# Mutating a nanobody against Cas2

The target is the CRISPR-associated endoribonuclease Cas2 from a Thermoprotei archaeon.

Target sequence: MLYLIIYDITEDKIRYRISQIIMDWGGERIQYSAFKIELEPEELNNLLLKLKTIIGHTRGRITAVPICAKDLEKIITLINNYNLPRKDIIL

Starting nanobody, numbered sequentially along the chain: DVQLVESGGGLVHPGGSLRLSCAASGRTSSIKIVGWFRQAPGKDREFVAAIRQSSGYTYYADSVQGRFTISRDNDKNSVYLQMNSLKPEDTAVYYCAALVGGGPPKREESYDYWGRGTQVTVSS

The predicted pose of the binder on its target:
């Protein structure tokens, strides 16, 4: 199943670790703090458990939105003088 | 138990193509992801590509994106790696691997079963 994973994490080091883990799990970045990822539901649960451990007690939130392939094709993106990081850069 | 057998390796000139095959047998219904890894002499084994069996969703290392294509034939319990525009830096032993237990598709530690490998050599 496809998911959009969206997060708002205030601490830079934790935010970077979150993004690296999501990419290890096969996530594709669509915005600085947003990814699409293909996972089975049990795999999503395991990923979120790992992310929760990394976040610990820091301020932040993570939202996982299931999306079917049909609706994923309908996503509209407006880009204005904006480039994604080519790869994660060590901060 | 799952058994994986790679084939299709060989010697090719730069710019050439090869197609690797991975035939799975045993408890193949338990396989969630089939992946390809490669190891050049003196280097760590690195991720190349993977395909999720349930959906056909594909994963690629940046270094092979656009040149390699992973595909599957569920009727034959086989996964293929089409390698185009081959470069000398693609020279390695290529391993097929099966992920059953879960985990990140791009990490070799996630894979439970491994083939013996097939040599790919790209040279003038």
């Amino acid at each position: 199943m496809l998911y959009l994973i969206i997060y708002d994490i205030t601490e830079d080091k934790i935010r970077y670790r979150i993004s690296q883990i999501i990419m290890d799990w096969g996530g594709e970045r669509i915005q600085y703090s947003a990814f699409k990822i293909e996972l089975e539901p049990e795999e999503l649960n395991n990923l979120l458990l790992k992310l929760k451990t990394i976040i610990g007690h820091t301020r932040g939130r993570i939202t996982a939105v299931p999306i079917c392939a049909k609706d994923l094709e309908k996503i509209i993106t407006l880009i204005n003088n904006y480039n994604l990081p080519r790869k994660d850069i060590i901060l | 138990d799952v058994q994986l057998v790679e084939s299709g390796g060989g010697l090719v000139h730069p710019g050439g193509s090869l197609r690797l095959s991975c035939a799975a047998s045993g408890r193949t219904s338990s396989i969630k992801i089939v992946g390809w890894f490669r190891q050049a002499p003196g280097k760590d084994r690195e991720f190349v590509a993977a395909i999720r069996q349930s959906s056909g969703y594909t994963y690629y290392a940046d270094s092979v994106q656009g040149r390699f294509t992973i595909s599957r034939d569920n009727d034959k319990n086989s996964v293929y790696l089409q390698m185009n525009s081959l470069k000398p830096e693609d020279t390695a032993v290529y391993y097929c691997a099966a992920l059953v237990g879960g985990g990140p598709p791009k990490r070799e530690e996630s894979y439970d079963y491994w083939g013996r490998g097939t040599q790919v050599t790209v040279s003038s």

Every structure and every effect on binding described here comes from computation, not experiment.

1. I'd call G103D+P105D a loser for predicted binding. Both mutations put aspartate into the nanobody's third binding loop, CDR3, replacing a flexible glycine and a rigid proline. Neither this design nor the starting one can be placed reliably on the target, so there are no contacts to explain the drop. The starting nanobody remains the parent sequence, the best so far and the one the next design builds on.

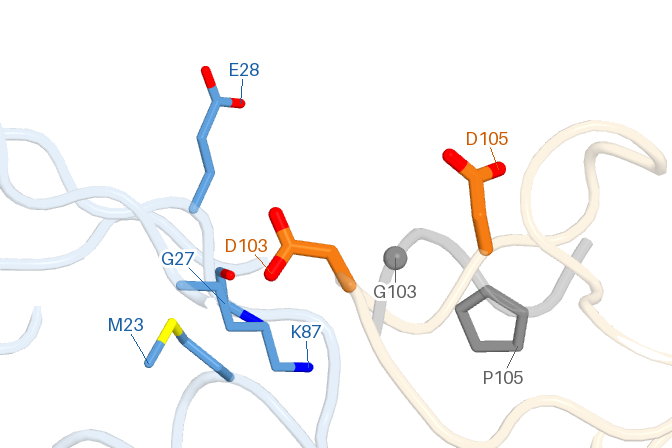
G103D+P105D near target M23, G27, E28 and K87, with the old binder laid onto the new pose, old side chains in gray, new ones in orange and target residues in blue. These views use one predicted model apiece and draw its polar contacts as dashes; some don't hold up in repeat predictions, and the text doesn't count them.

2. The predicted effect of S55G+R107S on binding, judged against the parent sequence, is a reduction. The nanobody gives up a small hydroxyl in its second loop, CDR2, and a positive charge in CDR3. Its position on the target is still uncertain, which leaves the cause open, and neither mutation is kept.

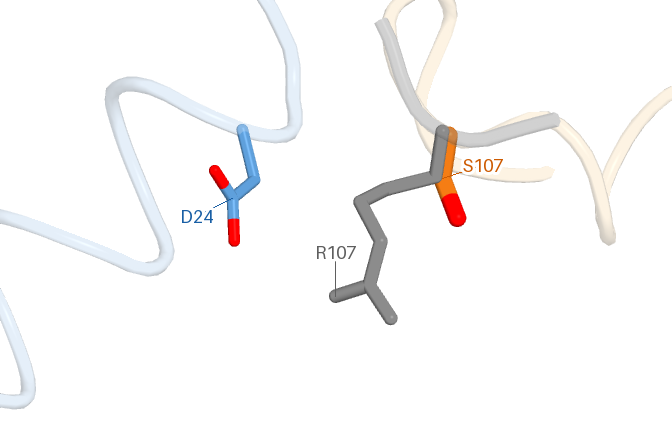
The R107S mutation beside target D24.

3. Modelled engagement of the target by the S54H+P105L+K106T variant strengthens. A well-defined complex now appears, in which CDR3 residues L105 and T106 both form backbone-to-backbone hydrogen bonds with target D24. L105 also rests against target W25 and G26, while T106 sits against D24 and makes further hydrogen bonds to it. H54, in CDR2, finds no lasting partner. Leucine offers a greasy side chain and the backbone NH that proline lacks, which plausibly suits this helix end, though the three mutations can't be credited separately. This becomes the parent sequence.

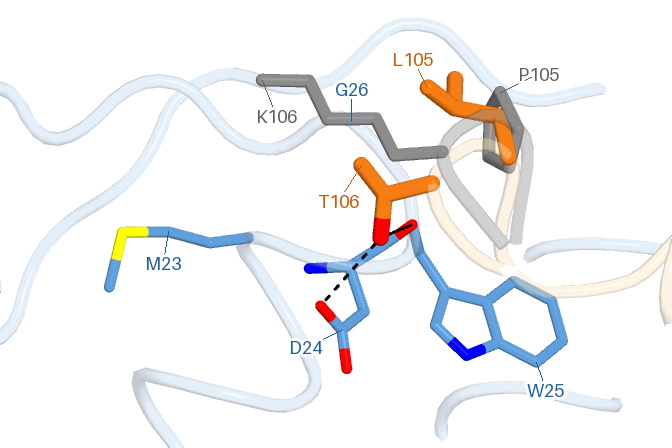
P105L+K106T with target M23, D24, W25 and G26.

4. Introduce H54S and what you get is an improvement in predicted binding. Where histidine had no stable contact, the restored serine hydrogen bonds to E40 in a target loop, so a small hydroxyl seems to fit this acidic neighbor better than a ring does. Elsewhere, nanobody R107 settles against target D24, and nanobody R52 stops leaning on target E38. The serine is carried forward along with L105 and T106.

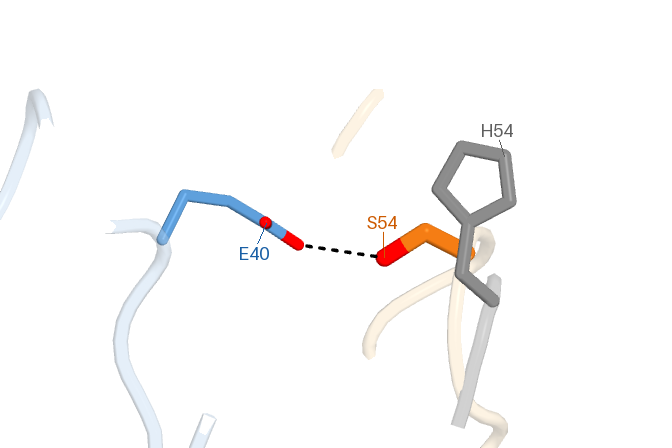
The H54S mutation and target E40.

5. I'd call L105D+T106S a heavy loser for computed binding. In the parent sequence, these CDR3 residues hold target D24 and cover W25 and G26, but the variant has no dependable placement. A likely problem is that aspartate removes a nonpolar surface and brings negative charge next to target D24, although the loss of threonine's methyl group may matter too. Both mutations are dropped.

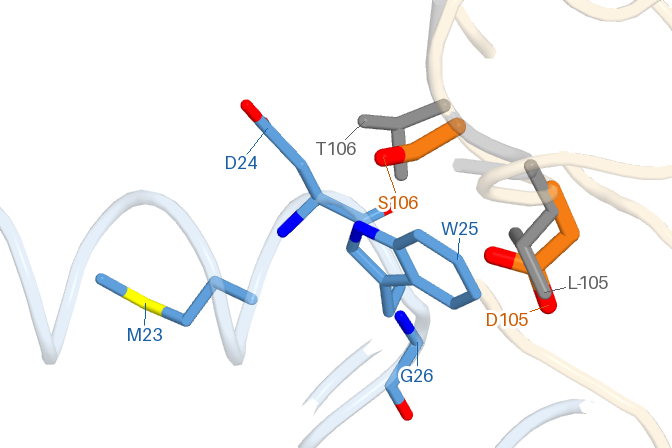
L105D+T106S laid onto the earlier design's pose, with target M23 through G26.

6. Judged against the parent sequence, the expected effect of P104W+L105W+T106Y is a large reduction in binding. Nanobody P104 normally nestles against target D24 and W25, just ahead of the backbone hydrogen bonds from positions 105 and 106. With three bulky aromatics in a row, no convincing complex emerges. They may be too large to let CDR3 lie close to the target helix, and the parent sequence stands.

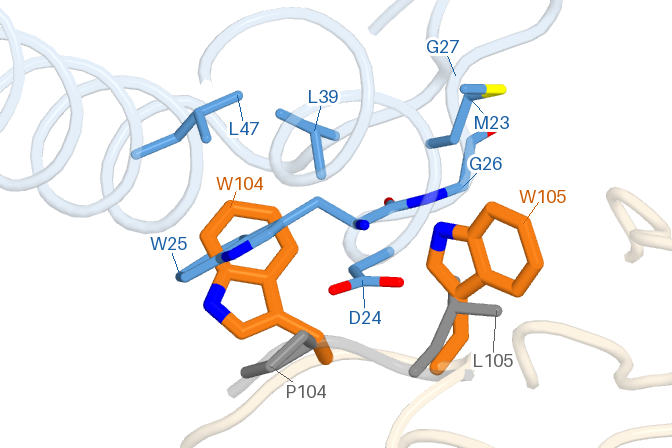
P104W+L105W laid onto the earlier design's pose, with target M23 through G27, L39 and L47.

7. Predicted engagement of the target by the R107Y variant wanes. The CDR3 tyrosine touches target D24, as arginine did, and adds a hydrogen bond to it. Nanobody R52 and D62 also gain contacts with target E38 and K87, respectively. These gains don't explain the decline. My guess is that a positive charge near acidic D24 is worth more than a neutral hydrogen bond. R107 stays.

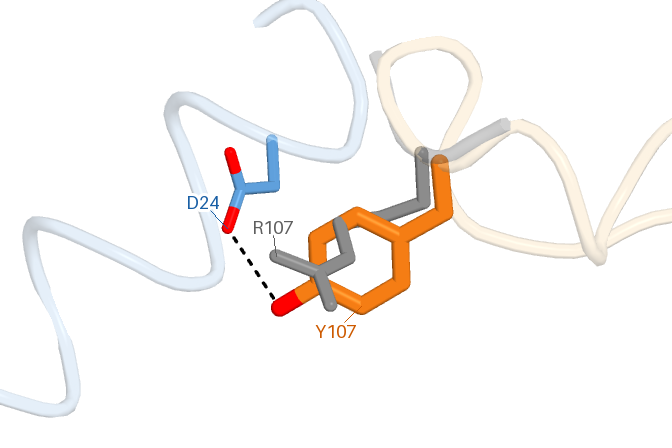
The R107Y mutation next to target D24.

8. Introduce Y57F+L105P and you get a steep decline in modelled binding. In the parent sequence, CDR2 residue Y57 lies against target L2 and E38, and L105 bonds to the backbone of target D24. The variant can't be positioned with confidence. Proline can't donate a backbone hydrogen bond and restricts the loop's shape, making it a natural suspect, but the missing tyrosine hydroxyl could contribute. Neither mutation is retained.

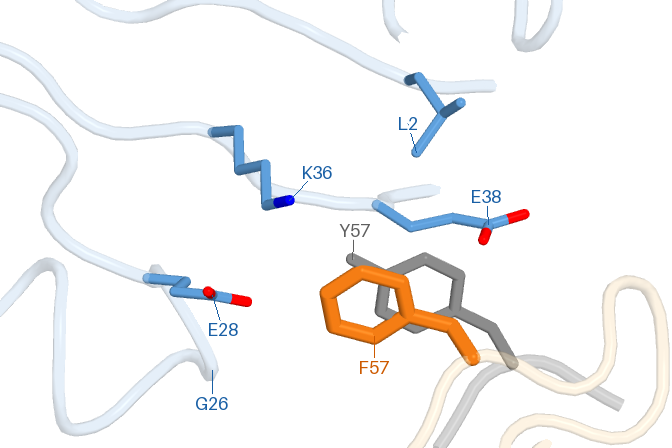
Y57F among target L2, G26, E28, K36 and E38.

9. I'd call V34M+T106K a big winner for predicted binding. Position 34, in CDR1, has no consistent target contact as either valine or methionine. K106, the starting residue restored, keeps the backbone-to-backbone hydrogen bond and the packing with target D24. However, it loses threonine's other hydrogen bonds and sits near the like charge of target K87, so the contacts don't account for the gain. Methionine might support the loops from within, or lysine might suit a generally acidic patch. Both enter the parent sequence.

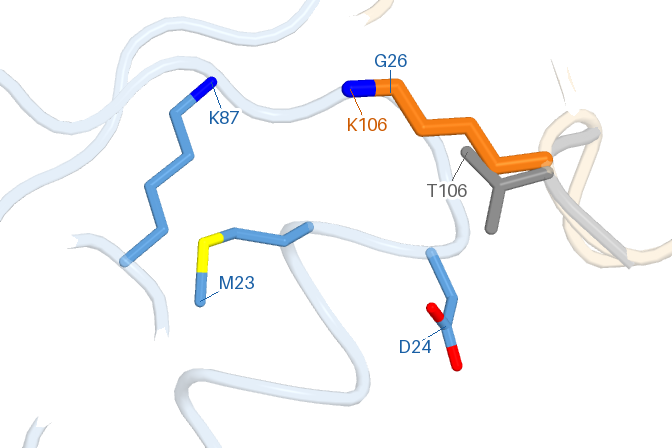
T106K with target M23, D24, G26 and K87.

10. The computed effect of Y59K on binding, relative to the new parent sequence, is a sharp reduction. This CDR2 tyrosine spans target G26 and E38 and hydrogen bonds to the E38 backbone. With lysine there, the complex is no longer well defined. A positive charge might look attractive near a glutamate, but a flexible chain apparently can't stand in for a flat ring with a hydroxyl at its tip. Y59 is kept.

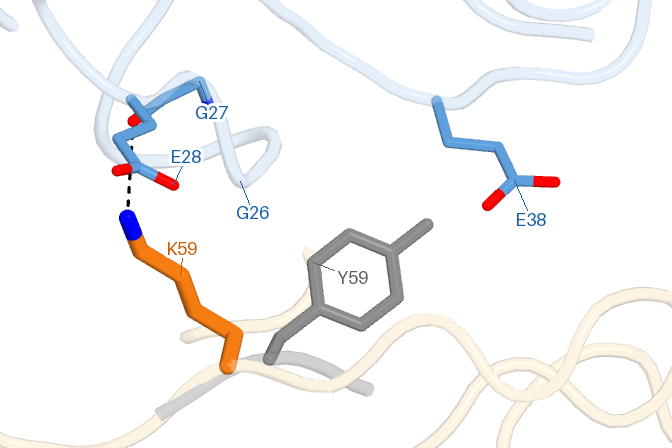
Y59K with target G26, G27, E28 and E38.

11. Expected engagement of the target by the Y57I variant falls steeply. Isoleucine still touches target E38 but no longer reaches target L2. Two neighboring CDR2 hydrogen bonds also go, from S54 to target E40 and from Y59 to the target E38 backbone, while nanobody R52 moves against E38. This suggests that tyrosine both bridges the target's strands and helps align the rest of its loop. The mutation is discarded.

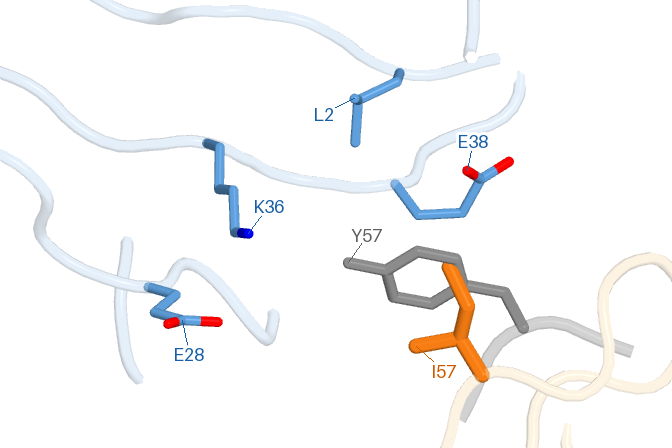
Y57I beside target L2, E28, K36 and E38.

12. Introduce S55P+Y59R and the result is a large decline in predicted binding. Nanobody S55 only grazes target E38, whereas Y59 supplies both packing and a hydrogen bond to the target backbone. The variant has no trustworthy binding position. Arginine may share lysine's difficulty at position 59, and proline could also distort the CDR2 turn. The parent sequence is unchanged.

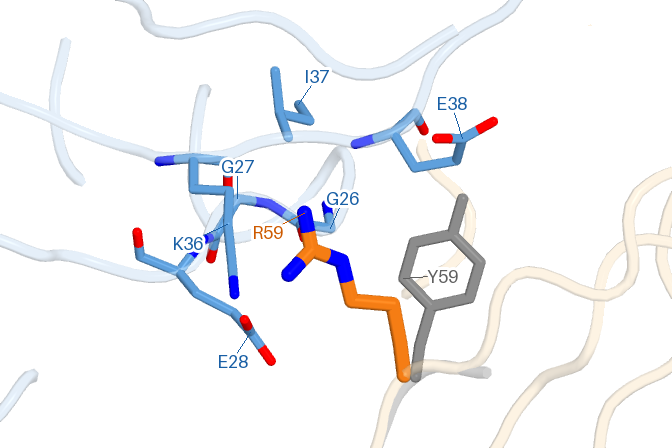
Y59R laid onto the earlier design's pose, with target G26 through E28 and K36 through E38.

13. I'd call R52N+G103F+P104V a major loser for modelled binding. In the parent sequence, CDR2 residue R52 hydrogen bonds to the target E38 backbone and forms a salt bridge with target E43. In CDR3, G103 brushes target W25, and P104 rests on D24 and W25. No reliable arrangement survives the mutations. Asparagine lacks arginine's reach and charge, and the other two changes may reshape CDR3, so the blame can't be assigned. None is kept.

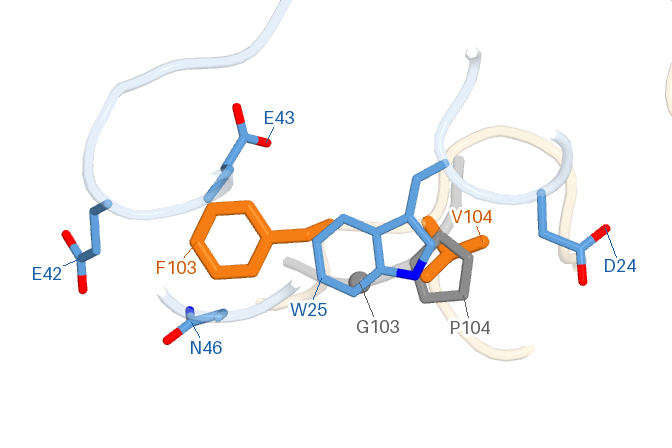
G103F+P104V laid onto the earlier design's pose, with target D24, W25, E42, E43 and N46.

14. The effect of Y57N+Y59H+R107K on predicted binding, compared with the parent sequence, is a reduction. Nanobody N57 trades packing on target L2 and E38 for a hydrogen bond to E38. H59 still meets target G26 but loses its hold on E38, while K107 preserves arginine's contact and salt bridge with target D24. Nanobody R52 and S55 pick up contacts with E38, and S54 lets go of target E40. The polar replacements may partly compensate for the lost tyrosines, but not enough to displace the parent sequence.

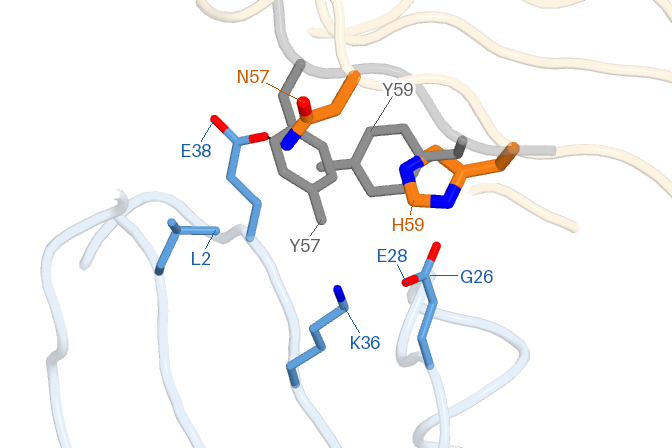
Y57N+Y59H with target L2, G26, E28, K36 and E38.

15. Computed engagement of the target by the Y57L variant weakens greatly. Like isoleucine, leucine keeps contact with target E38 and loses target L2, and the hydrogen bonds from nanobody S54 and Y59 disappear again. New contacts from nanobody R52 and S55 to E38 don't make up for this. With two aliphatic residues faring alike, hydrophobicity alone seems insufficient at position 57, and the tyrosine stays.

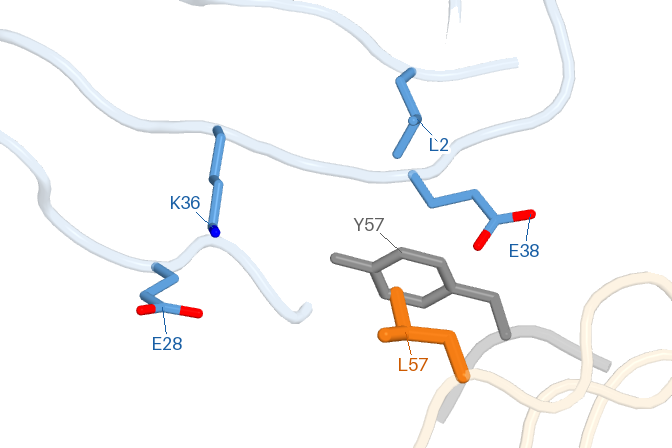
Y57L beside target L2, E28, K36 and E38.

16. Introduce Y59L and what you get is a large drop in expected binding. Leucine lies against target G26 and E28 instead of G26 and E38, and its side chain can't hydrogen bond to the E38 backbone. Nanobody R52 and S55 gain contacts with target E38, and Y57 gains a hydrogen bond to target E28. Tyrosine's direct hold on the target strand appears to matter more than these additions, so the mutation is rejected.

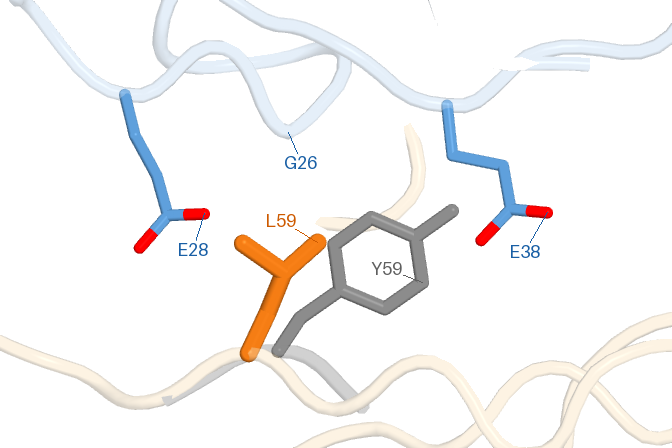
Y59L with target G26, E28 and E38.

17. I'd call R52Y+S55K+P104Y a loser by a wide margin for predicted binding. It removes the arginine that pairs with target E43, puts a long lysine where serine skimmed target E38, and replaces the compact proline against target D24 and W25. The resulting complex is too uncertain to read contacts from. Losing the salt bridge and crowding the interface are both plausible causes, and the parent sequence is retained.

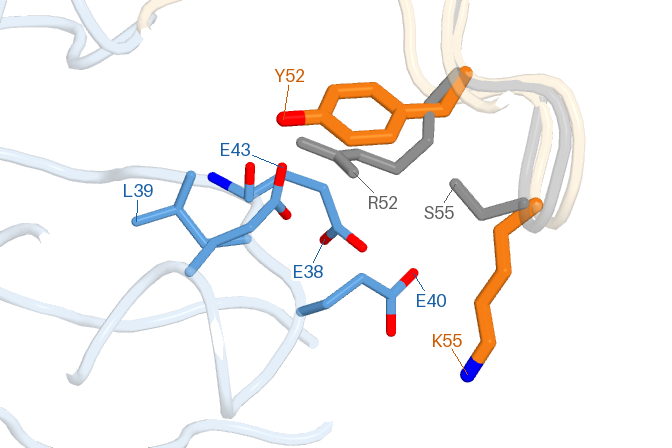
R52Y+S55K laid onto the earlier design's pose, with target E38, L39, E40 and E43.

The best overall is design 9, which has a confidently modelled interface and is predicted to bind far better than the starting nanobody. Because positions 54 and 106 return to their original residues, it differs from the start only by V34M+P105L.

Final sequence: DVQLVESGGGLVHPGGSLRLSCAASGRTSSIKIMGWFRQAPGKDREFVAAIRQSSGYTYYADSVQGRFTISRDNDKNSVYLQMNSLKPEDTAVYYCAALVGGGPLKREESYDYWGRGTQVTVSS

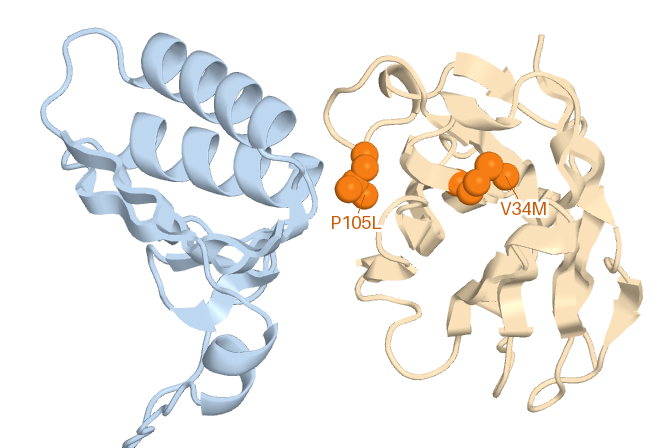
The whole final complex, with the target in pale blue, the nanobody in pale orange and side chains that differ from the start as orange spheres.

The predictions favor a binder that holds two neighboring patches of Cas2. At the helix end around target D24, W25 and G26, CDR3 makes backbone hydrogen bonds from positions 105 and 106. The favored side chains are a compact proline at 104, a nonpolar leucine at 105 and a positive residue at 107 to pair with D24. Threonine and lysine both support the backbone bond at 106, with lysine preferred in combination with M34, though their separate contributions are unknown.

Around target L2, E38, E40 and E43, the predictions favor a CDR2 with a long, positive arginine at 52, a small hydrogen-bonding serine at 54, and tyrosines at 57 and 59. The tyrosines have the clearest support, since every single mutation tried at either position sharply lowers predicted binding. Nanobody D62, in the framework, adds a salt bridge to target K87.

The predictions argue against aliphatic replacements for either tyrosine, a positive charge at 59, and trading the charge at 107 for tyrosine. Designs that put aspartates or bulky aromatics into binder positions 103 to 106, return proline to 105 or replace R52 also fare poorly, although those mutations appear only in combinations. Several designs gain new contacts while losing predicted binding, so preserving the existing backbone bonds, ring packing and charge pairs looks more valuable than adding contacts around them.